# A nanobody against a bacterial FCP1 homology domain

Let's begin on the surface our nanobody covered: two neighbouring loops and the adjoining helix ends of a bacterial FCP1 homology domain-containing protein. One loop presented a pair of prolines, and the other offered histidine, arginine, phenylalanine and aspartate.

Here was the target: MTTLRMSTLPKTWVLDVDGTIVVHNGHLRPVGDELLPGVKEFFASLPPQDVVVLLTARKKEIGPRLEAFLTDHHIRFDTILYGMPAGERILVNDCKPSGLPTAFAINKKRDEPLSIHVVRDETL

And here was the starting nanobody: QLQLVESGGGLVQAGGSMRLSCAASGSILTYIVGWHRQAPGKQRELVAAITGEYTGYDDSVKGRFTISRDNTKNTVYLQMNSLKVEDTAVYYCARRLSRLRPVDYWGQGTQVTVSS

Modelled complex:
């Protein structure tokens, strides 16, 4: 389980799909996509002001199947970026004037449960 | 086809309180339900939102307005306290899947008028 201590301001979540939200390459399986453990709980914990961006190497042509699957399982998202290259995904953001960090990255093991806990601290 | 029906608006003196209700005929549990308002000559703006038990507020109403939900009545409420003349607007209930996704259902709106 990963615990993040953050401000109470609304968050922008940038999430991978395969191996993070759904079983890696589940769309290529006969049974299709399947949510990973912890995903429903994670999305249920997101306040309404948070924004969710998904990144996937899946091509846009098969996107409607993914979007239908996520909608049917009540997984909200604001947008999906398709066709992402295979290499690293890098976030660069400016710090607060105080030096407080505003960029976080988590390297989750493929197909393990999604387990992120956010502690919201009014002093930050 | 979902219907959202607002009620509870009217005339109130500044400093007073009022509660708006938004009754839904269909699923709202896994969606974001928000209260928006549109003052004369201004654009419609989100003032409060709820999904599950989590809430969010515009800074202009934080501490004065409270959004809540009664699952047994499939109804979302907006409790408005310490009302100001600037709160005068038509208040709309709306549903959307996520923060930046378009509203898929709007209510008819209910007028709130705050007199000095």
């Amino acid at each position: 389980m990963t615990t993040l201590r953050m401000s109470t301001l609304p968050k922008t979540w940038v999430l991978d799909v395969d191996g993070t939200i759904v079983v890696h390459n589940g769309h290529l399986r006969p049974v299709g996509d399947e949510l990973l453990p912890g995903v429903k709980e994670f999305f249920a914990s997101l306040p309404p002001q948070d924004v969710v961006v998904l990144l996937t190497a899946r091509k846009k042509e098969i996107g409607p199947r993914l979007e239908a699957f996520l909608t049917d399982h009540h997984i909200r998202f604001d947008t999906i970026l398709y066709g992402m290259p295979a290499g690293e995904r890098i976030l660069v953001n400016d710090c607060k004037p105080s030096g407080l960090p505003t960029a976080f990255a988590i390297n989750k093991k493929r197909d393990e449960p999604l387990s992120i806990h956010v502690v919201r601290d009014e002093t930050l | 086809q979902l219907q959202l029906v607002e009620s509870g608006g009217g005339l109130v003196q500044a400093g007073g309180s009022m509660r708006l209700s938004c009754a839904a005929s269909g699923s709202i549990l896994t969606y974001i339900v928000g209260w928006h308002r549109q003052a004369p000559g201004k654009q419609r703006e989100l003032v409060a939102a709820i999904t599950g038990e989590y809430t969010g507020y515009d800074d202009s109403v934080k501490g004065r307005f409270t959004i809540s939900r009664d699952n047994t009545k499939n109804t979302v409420y907006l409790q408005m306290n310490s009302l100001k003349v600037e709160d005068t607007a038509v208040y709309y209930c709306a549903r959307r899947l996520s923060r930046l996704r378009p509203v898929d259902y709007w209510g008819q709106g209910t007028q709130v008028t705050v007199s000095s």

Every structure and every effect on binding that I'll describe came from computation, with nothing measured at the bench. Numbering runs sequentially along each chain, without an antibody scheme. Each candidate carried one mutation and was compared with the incumbent, the best design up to that point.

## CDR3 and the target's charged loop

Predicted affinity after S98R, in the binder's CDR3, was sharply reduced. The serine had hydrogen-bonded to target R76 and D78 while nestling against both and the intervening F77. With arginine, no reliable bound arrangement emerged. A long cation beside target R76 plausibly brought both crowding and repulsion.

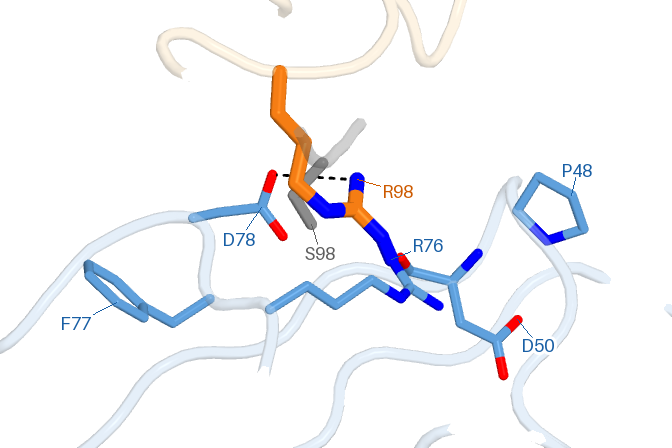
S98R is shown with the old side chain gray, the new one orange, and target P48, D50, R76, F77 and D78 blue. These views use one predicted model apiece and draw its polar contacts as dashes; the description keeps to bonds found in a majority of the models.

When we introduced S98K instead, we saw much looser predicted binding. Lysine might in principle have paired with target D78, but this candidate could not be placed with confidence either. It probably needed more room than serine, and the starting design remained the incumbent.

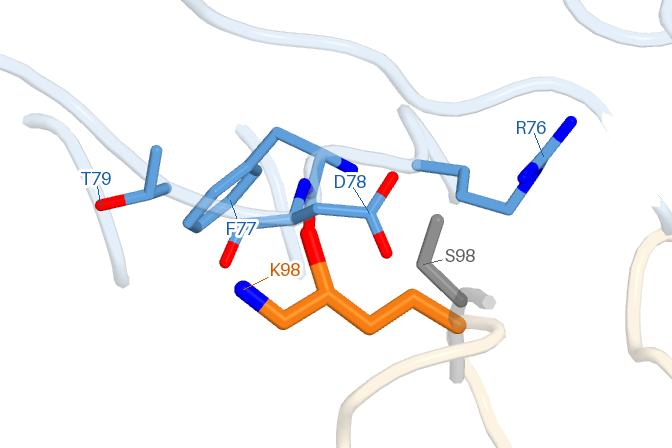
S98K is shown with target R76, F77, D78 and T79.

## CDR2, the proline pair and the helix end

Following Y54V in CDR2, the complex showed greatly improved binding in the model. Tyrosine had rested on target S45 and P47. Valine kept those partners and added L46 and P48, while binder I32 picked up target R76. The compact, branched side chain apparently fitted the loop more closely than the ring had. This candidate became the incumbent.

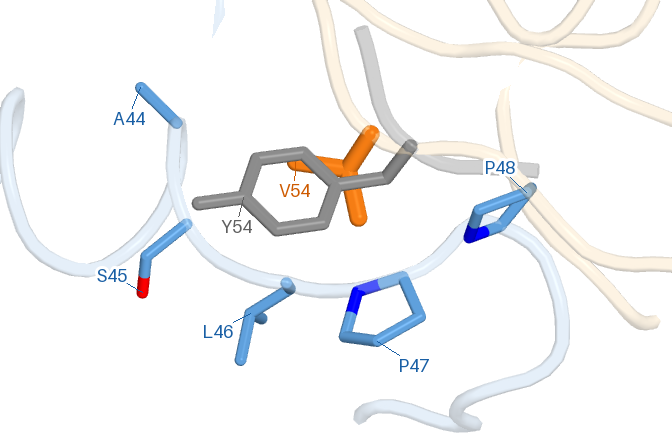
Y54V is shown along target residues A44 to P48.

In the G52F variant, predicted recognition of the target was better. Glycine had made no lasting contact, whereas phenylalanine reached from CDR2 to target A44 at the helix end. Covering that methyl group with a ring likely buried more nonpolar surface. We carried F52 forward with V54.

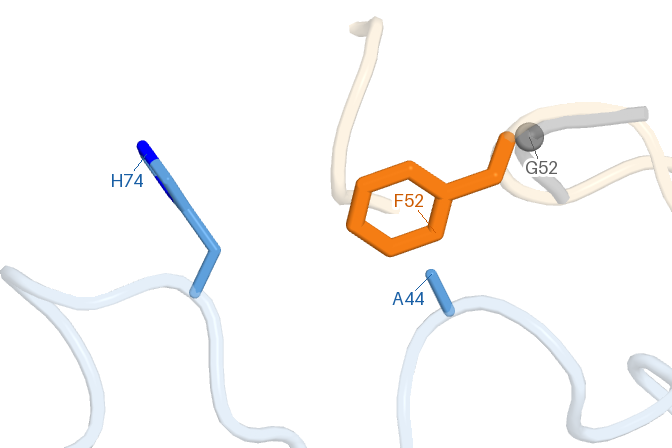
G52F is shown with target A44 and H74.

## CDR3 between the target's loops

The modelled interaction of the L100Y variant lost strength against the incumbent. Leucine had lain against target V51 and D78. Tyrosine kept the V51 contact and the hydrogen bond from its own backbone to D78, but lost the packing against that aspartate. Although binder L97 gained a contact with target R76, the flat ring seemed a poorer fit, and leucine stayed.

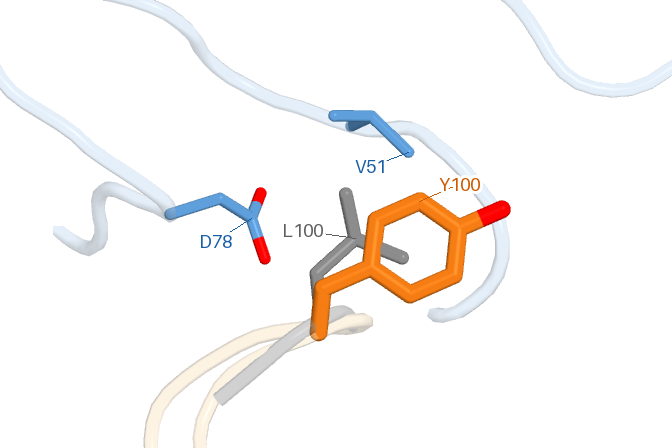
L100Y is shown with target V51 and D78.

## CDR1 and the target's histidine

Computed affinity after T30I, in CDR1, fell steeply. Threonine had both touched target H74 and hydrogen-bonded to it. Isoleucine, which has no hydroxyl, kept only the touch, and binder S98 also lost its contact with target F77. That suggested that a polar link to the histidine mattered.

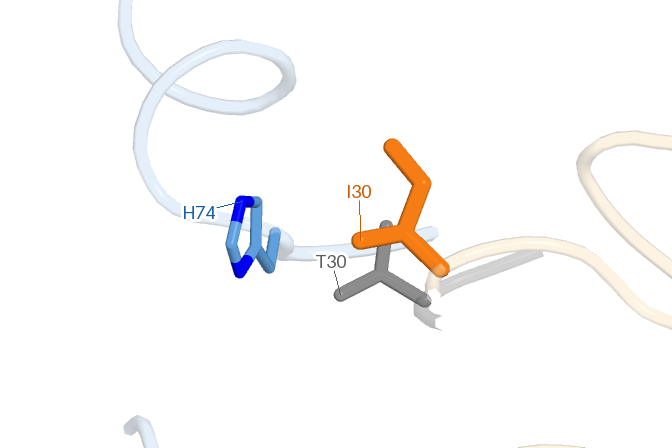
T30I is shown beside target H74.

When we introduced T30H, predicted binding held roughly steady. Like threonine, histidine lay against target H74 and hydrogen-bonded to it, so a different shape seemed acceptable when the bond survived. With no clear gain, the incumbent kept T30.

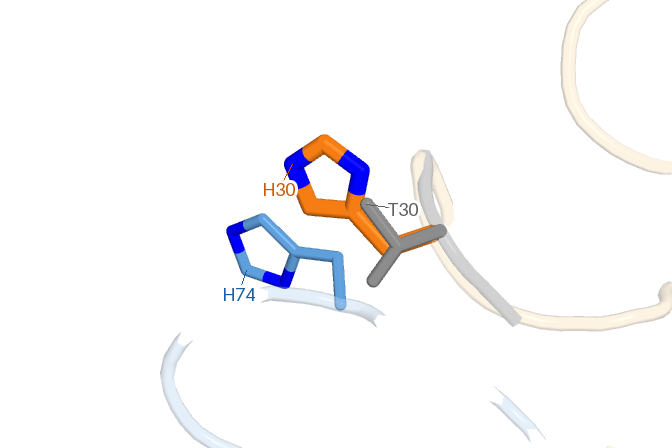
T30H is shown beside target H74.

## CDR2 against the proline loop

Following A49Y in the binder's CDR2, the complex showed severely impaired binding in the prediction. Alanine had sat directly against target P48, and the tyrosine candidate gave no trustworthy structure of the complex. I would infer that a space suited to a methyl group could not hold a phenol ring. Alanine stayed.

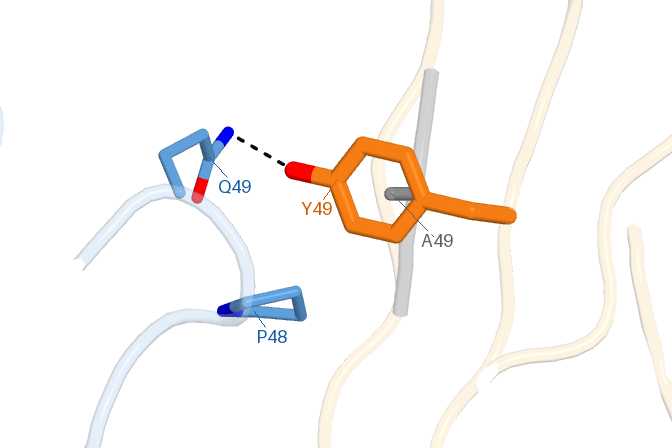
Binder mutation A49Y is shown with target P48 and Q49.

In the V54N variant, modelled recognition was far poorer. Asparagine hydrogen-bonded to the backbone of target S45, and binder E53 gained a contact with target A44. But valine had packed along target S45 through P48, and asparagine kept only L46 and P47. The new bond probably could not repay the lost packing and the cost of taking an amide out of water, so we kept valine.

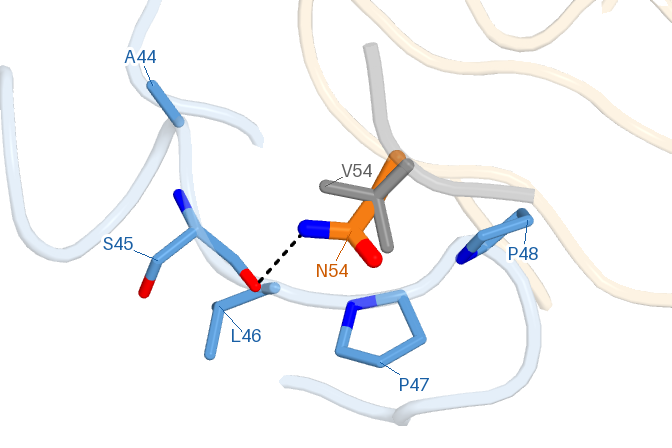
V54N is shown along target residues A44 to P48.

## CDR3 around the target's aspartate

The predicted interaction of the S98D variant lost a great deal of strength against the incumbent. Serine's hydrogen bonds to target R76 and D78 gave way to an uncertain binding geometry. Aspartate might have attracted the arginine, but it lacks serine's donor hydroxyl and probably repelled target D78.

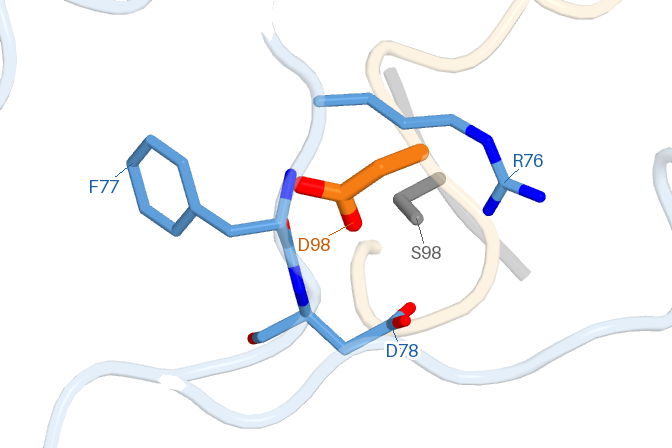
S98D, laid onto the earlier design's pose, is shown with target R76, F77 and D78.

Expected affinity after R101F was greatly reduced. Arginine had hydrogen-bonded to the backbone of target F77 and leaned on D78. Phenylalanine touched both residues but could not supply that bond, and binder S98 lost contact with target F77. Removing a positive charge beside the aspartate may have added to the cost. The incumbent stood.

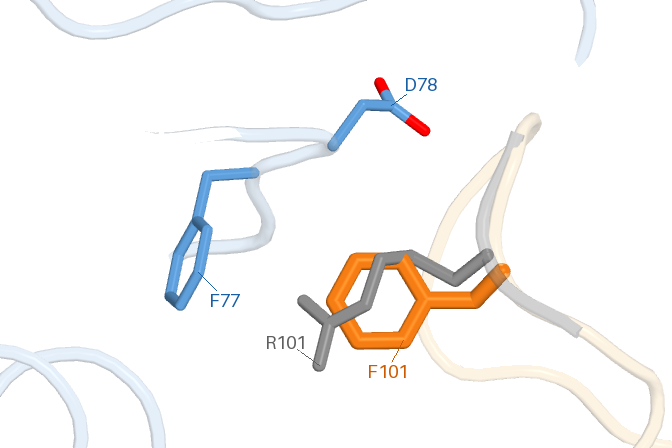
R101F is shown with target F77 and D78.

## CDR1 beside target H74

When we introduced T30G, we saw tighter predicted binding. Glycine gave up threonine's hydrogen bond and only grazed target H74 and R76. Its neighbour, binder L29, now settled against H74 and hydrogen-bonded to it through the backbone, while binder L97 gained contact with target R76.

Glycine's flexibility may have let CDR1 rearrange and make the polar link another way. That reading also fitted histidine, which preserved a link, and isoleucine, which lost it without replacement. This candidate became the incumbent.

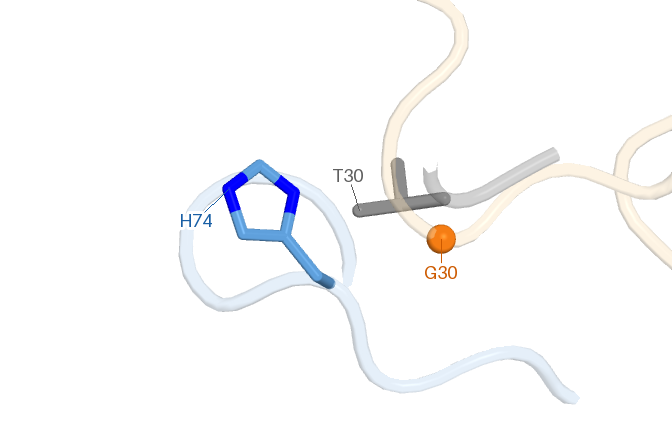
T30G is shown beside target H74.

## The helix end and the charged loop

Following F52L in the binder's CDR2, the complex showed heavily impaired binding in the model. Phenylalanine had covered target A44, but leucine scarcely reached it. A shorter reach was a plausible cause, although that contact alone hardly explained so large a drop. F52 stayed.

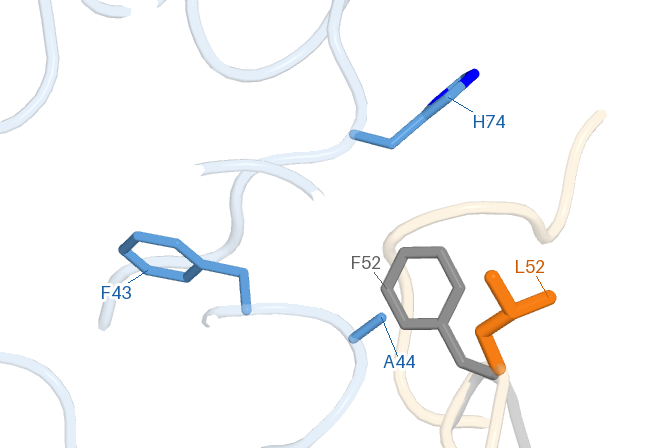
F52L is shown with target F43, A44 and H74.

In the S98V variant, back in CDR3, predicted recognition was much poorer, and no dependable placement on the target emerged. Valine is fairly small, but it is branched and lacks a hydroxyl to offer target R76 and D78. Modest size alone was apparently not enough to replace serine.

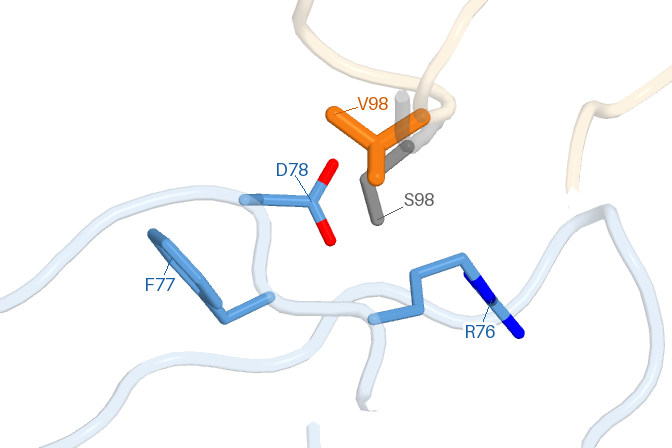
S98V is shown with target R76, F77 and D78.

The computed interaction of the F52M variant lost strength against the incumbent. Methionine still lay against target A44, and binder T51 gained a hydrogen bond to the backbone of target L46, so the contacts did not explain the loss. Perhaps a flexible chain covered the helix end less well than the rigid ring, which we retained.

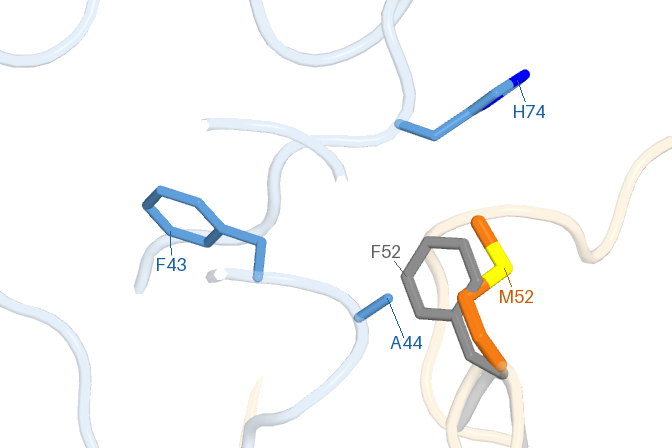
F52M is shown with target F43, A44 and H74.

Predicted affinity after S98W dropped sharply. Tryptophan still touched target R76, F77 and D78, spread onto target L46, P48 and V52, and hydrogen-bonded to the backbone of target D50. Binder Y31 reached target R76, and binder R101 gained a bond to the backbone of target D78.

Yet serine's hydrogen bonds to target R76 and D78 were gone, binder I32 lost target R76, and binder L97 lost target F77. The broader contact apparently could not compensate, and serine stayed.

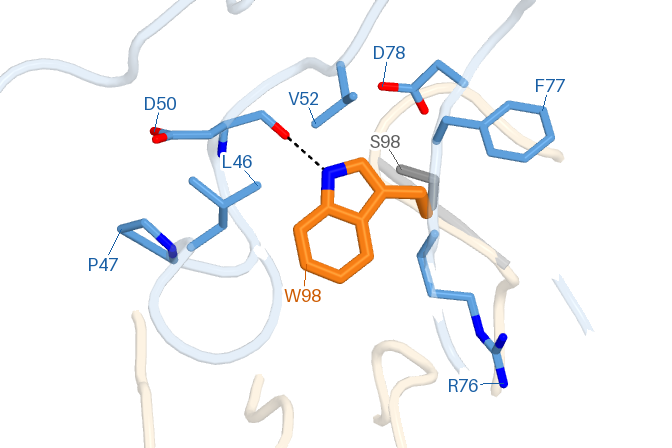
S98W is shown with target L46, P47, D50, V52, R76, F77 and D78.

## The whole interface

The best design combined Y54V, G52F and T30G. It was predicted to bind far better than the start, with a confidently modelled interface.

Here was its sequence: QLQLVESGGGLVQAGGSMRLSCAASGSILGYIVGWHRQAPGKQRELVAAITFEVTGYDDSVKGRFTISRDNTKNTVYLQMNSLKVEDTAVYYCARRLSRLRPVDYWGQGTQVTVSS

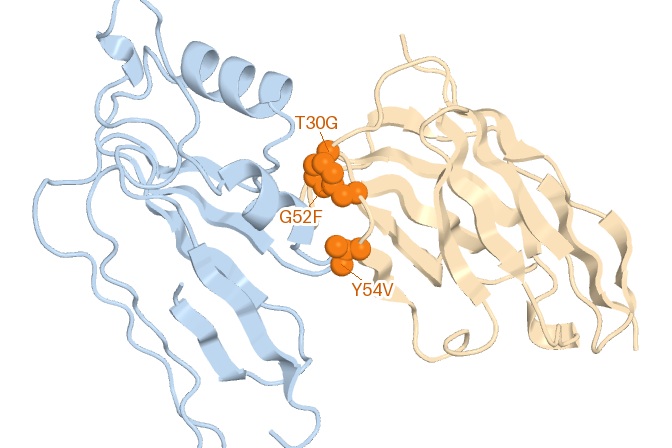
The final complex is shown with the target pale blue, the binder pale orange, and the changes T30G, G52F and Y54V as orange spheres.

So what did this target want from a binder? At its charged loop, the predictions favored a small hydroxyl at binder position 98, bonding to target R76 and D78. Next to it, they preferred aliphatic L100 against target V51 and D78, and R101 donating a hydrogen bond to the backbone of target F77. Along the proline loop, they favored compact nonpolar side chains at binder positions 49 and 54, with an aromatic ring at 52 reaching target A44. In CDR1, they favored a hydrogen bond to target H74, best made by the backbone of binder L29 with glycine at 30.

The predictions argued against charged, branched or bulky replacements at binder position 98, aromatic rings at 49, 54, 100 and 101, a polar amide at 54, leucine or methionine in place of the ring at 52, and a nonpolar side chain at 30 that left target H74 without a hydrogen-bond partner.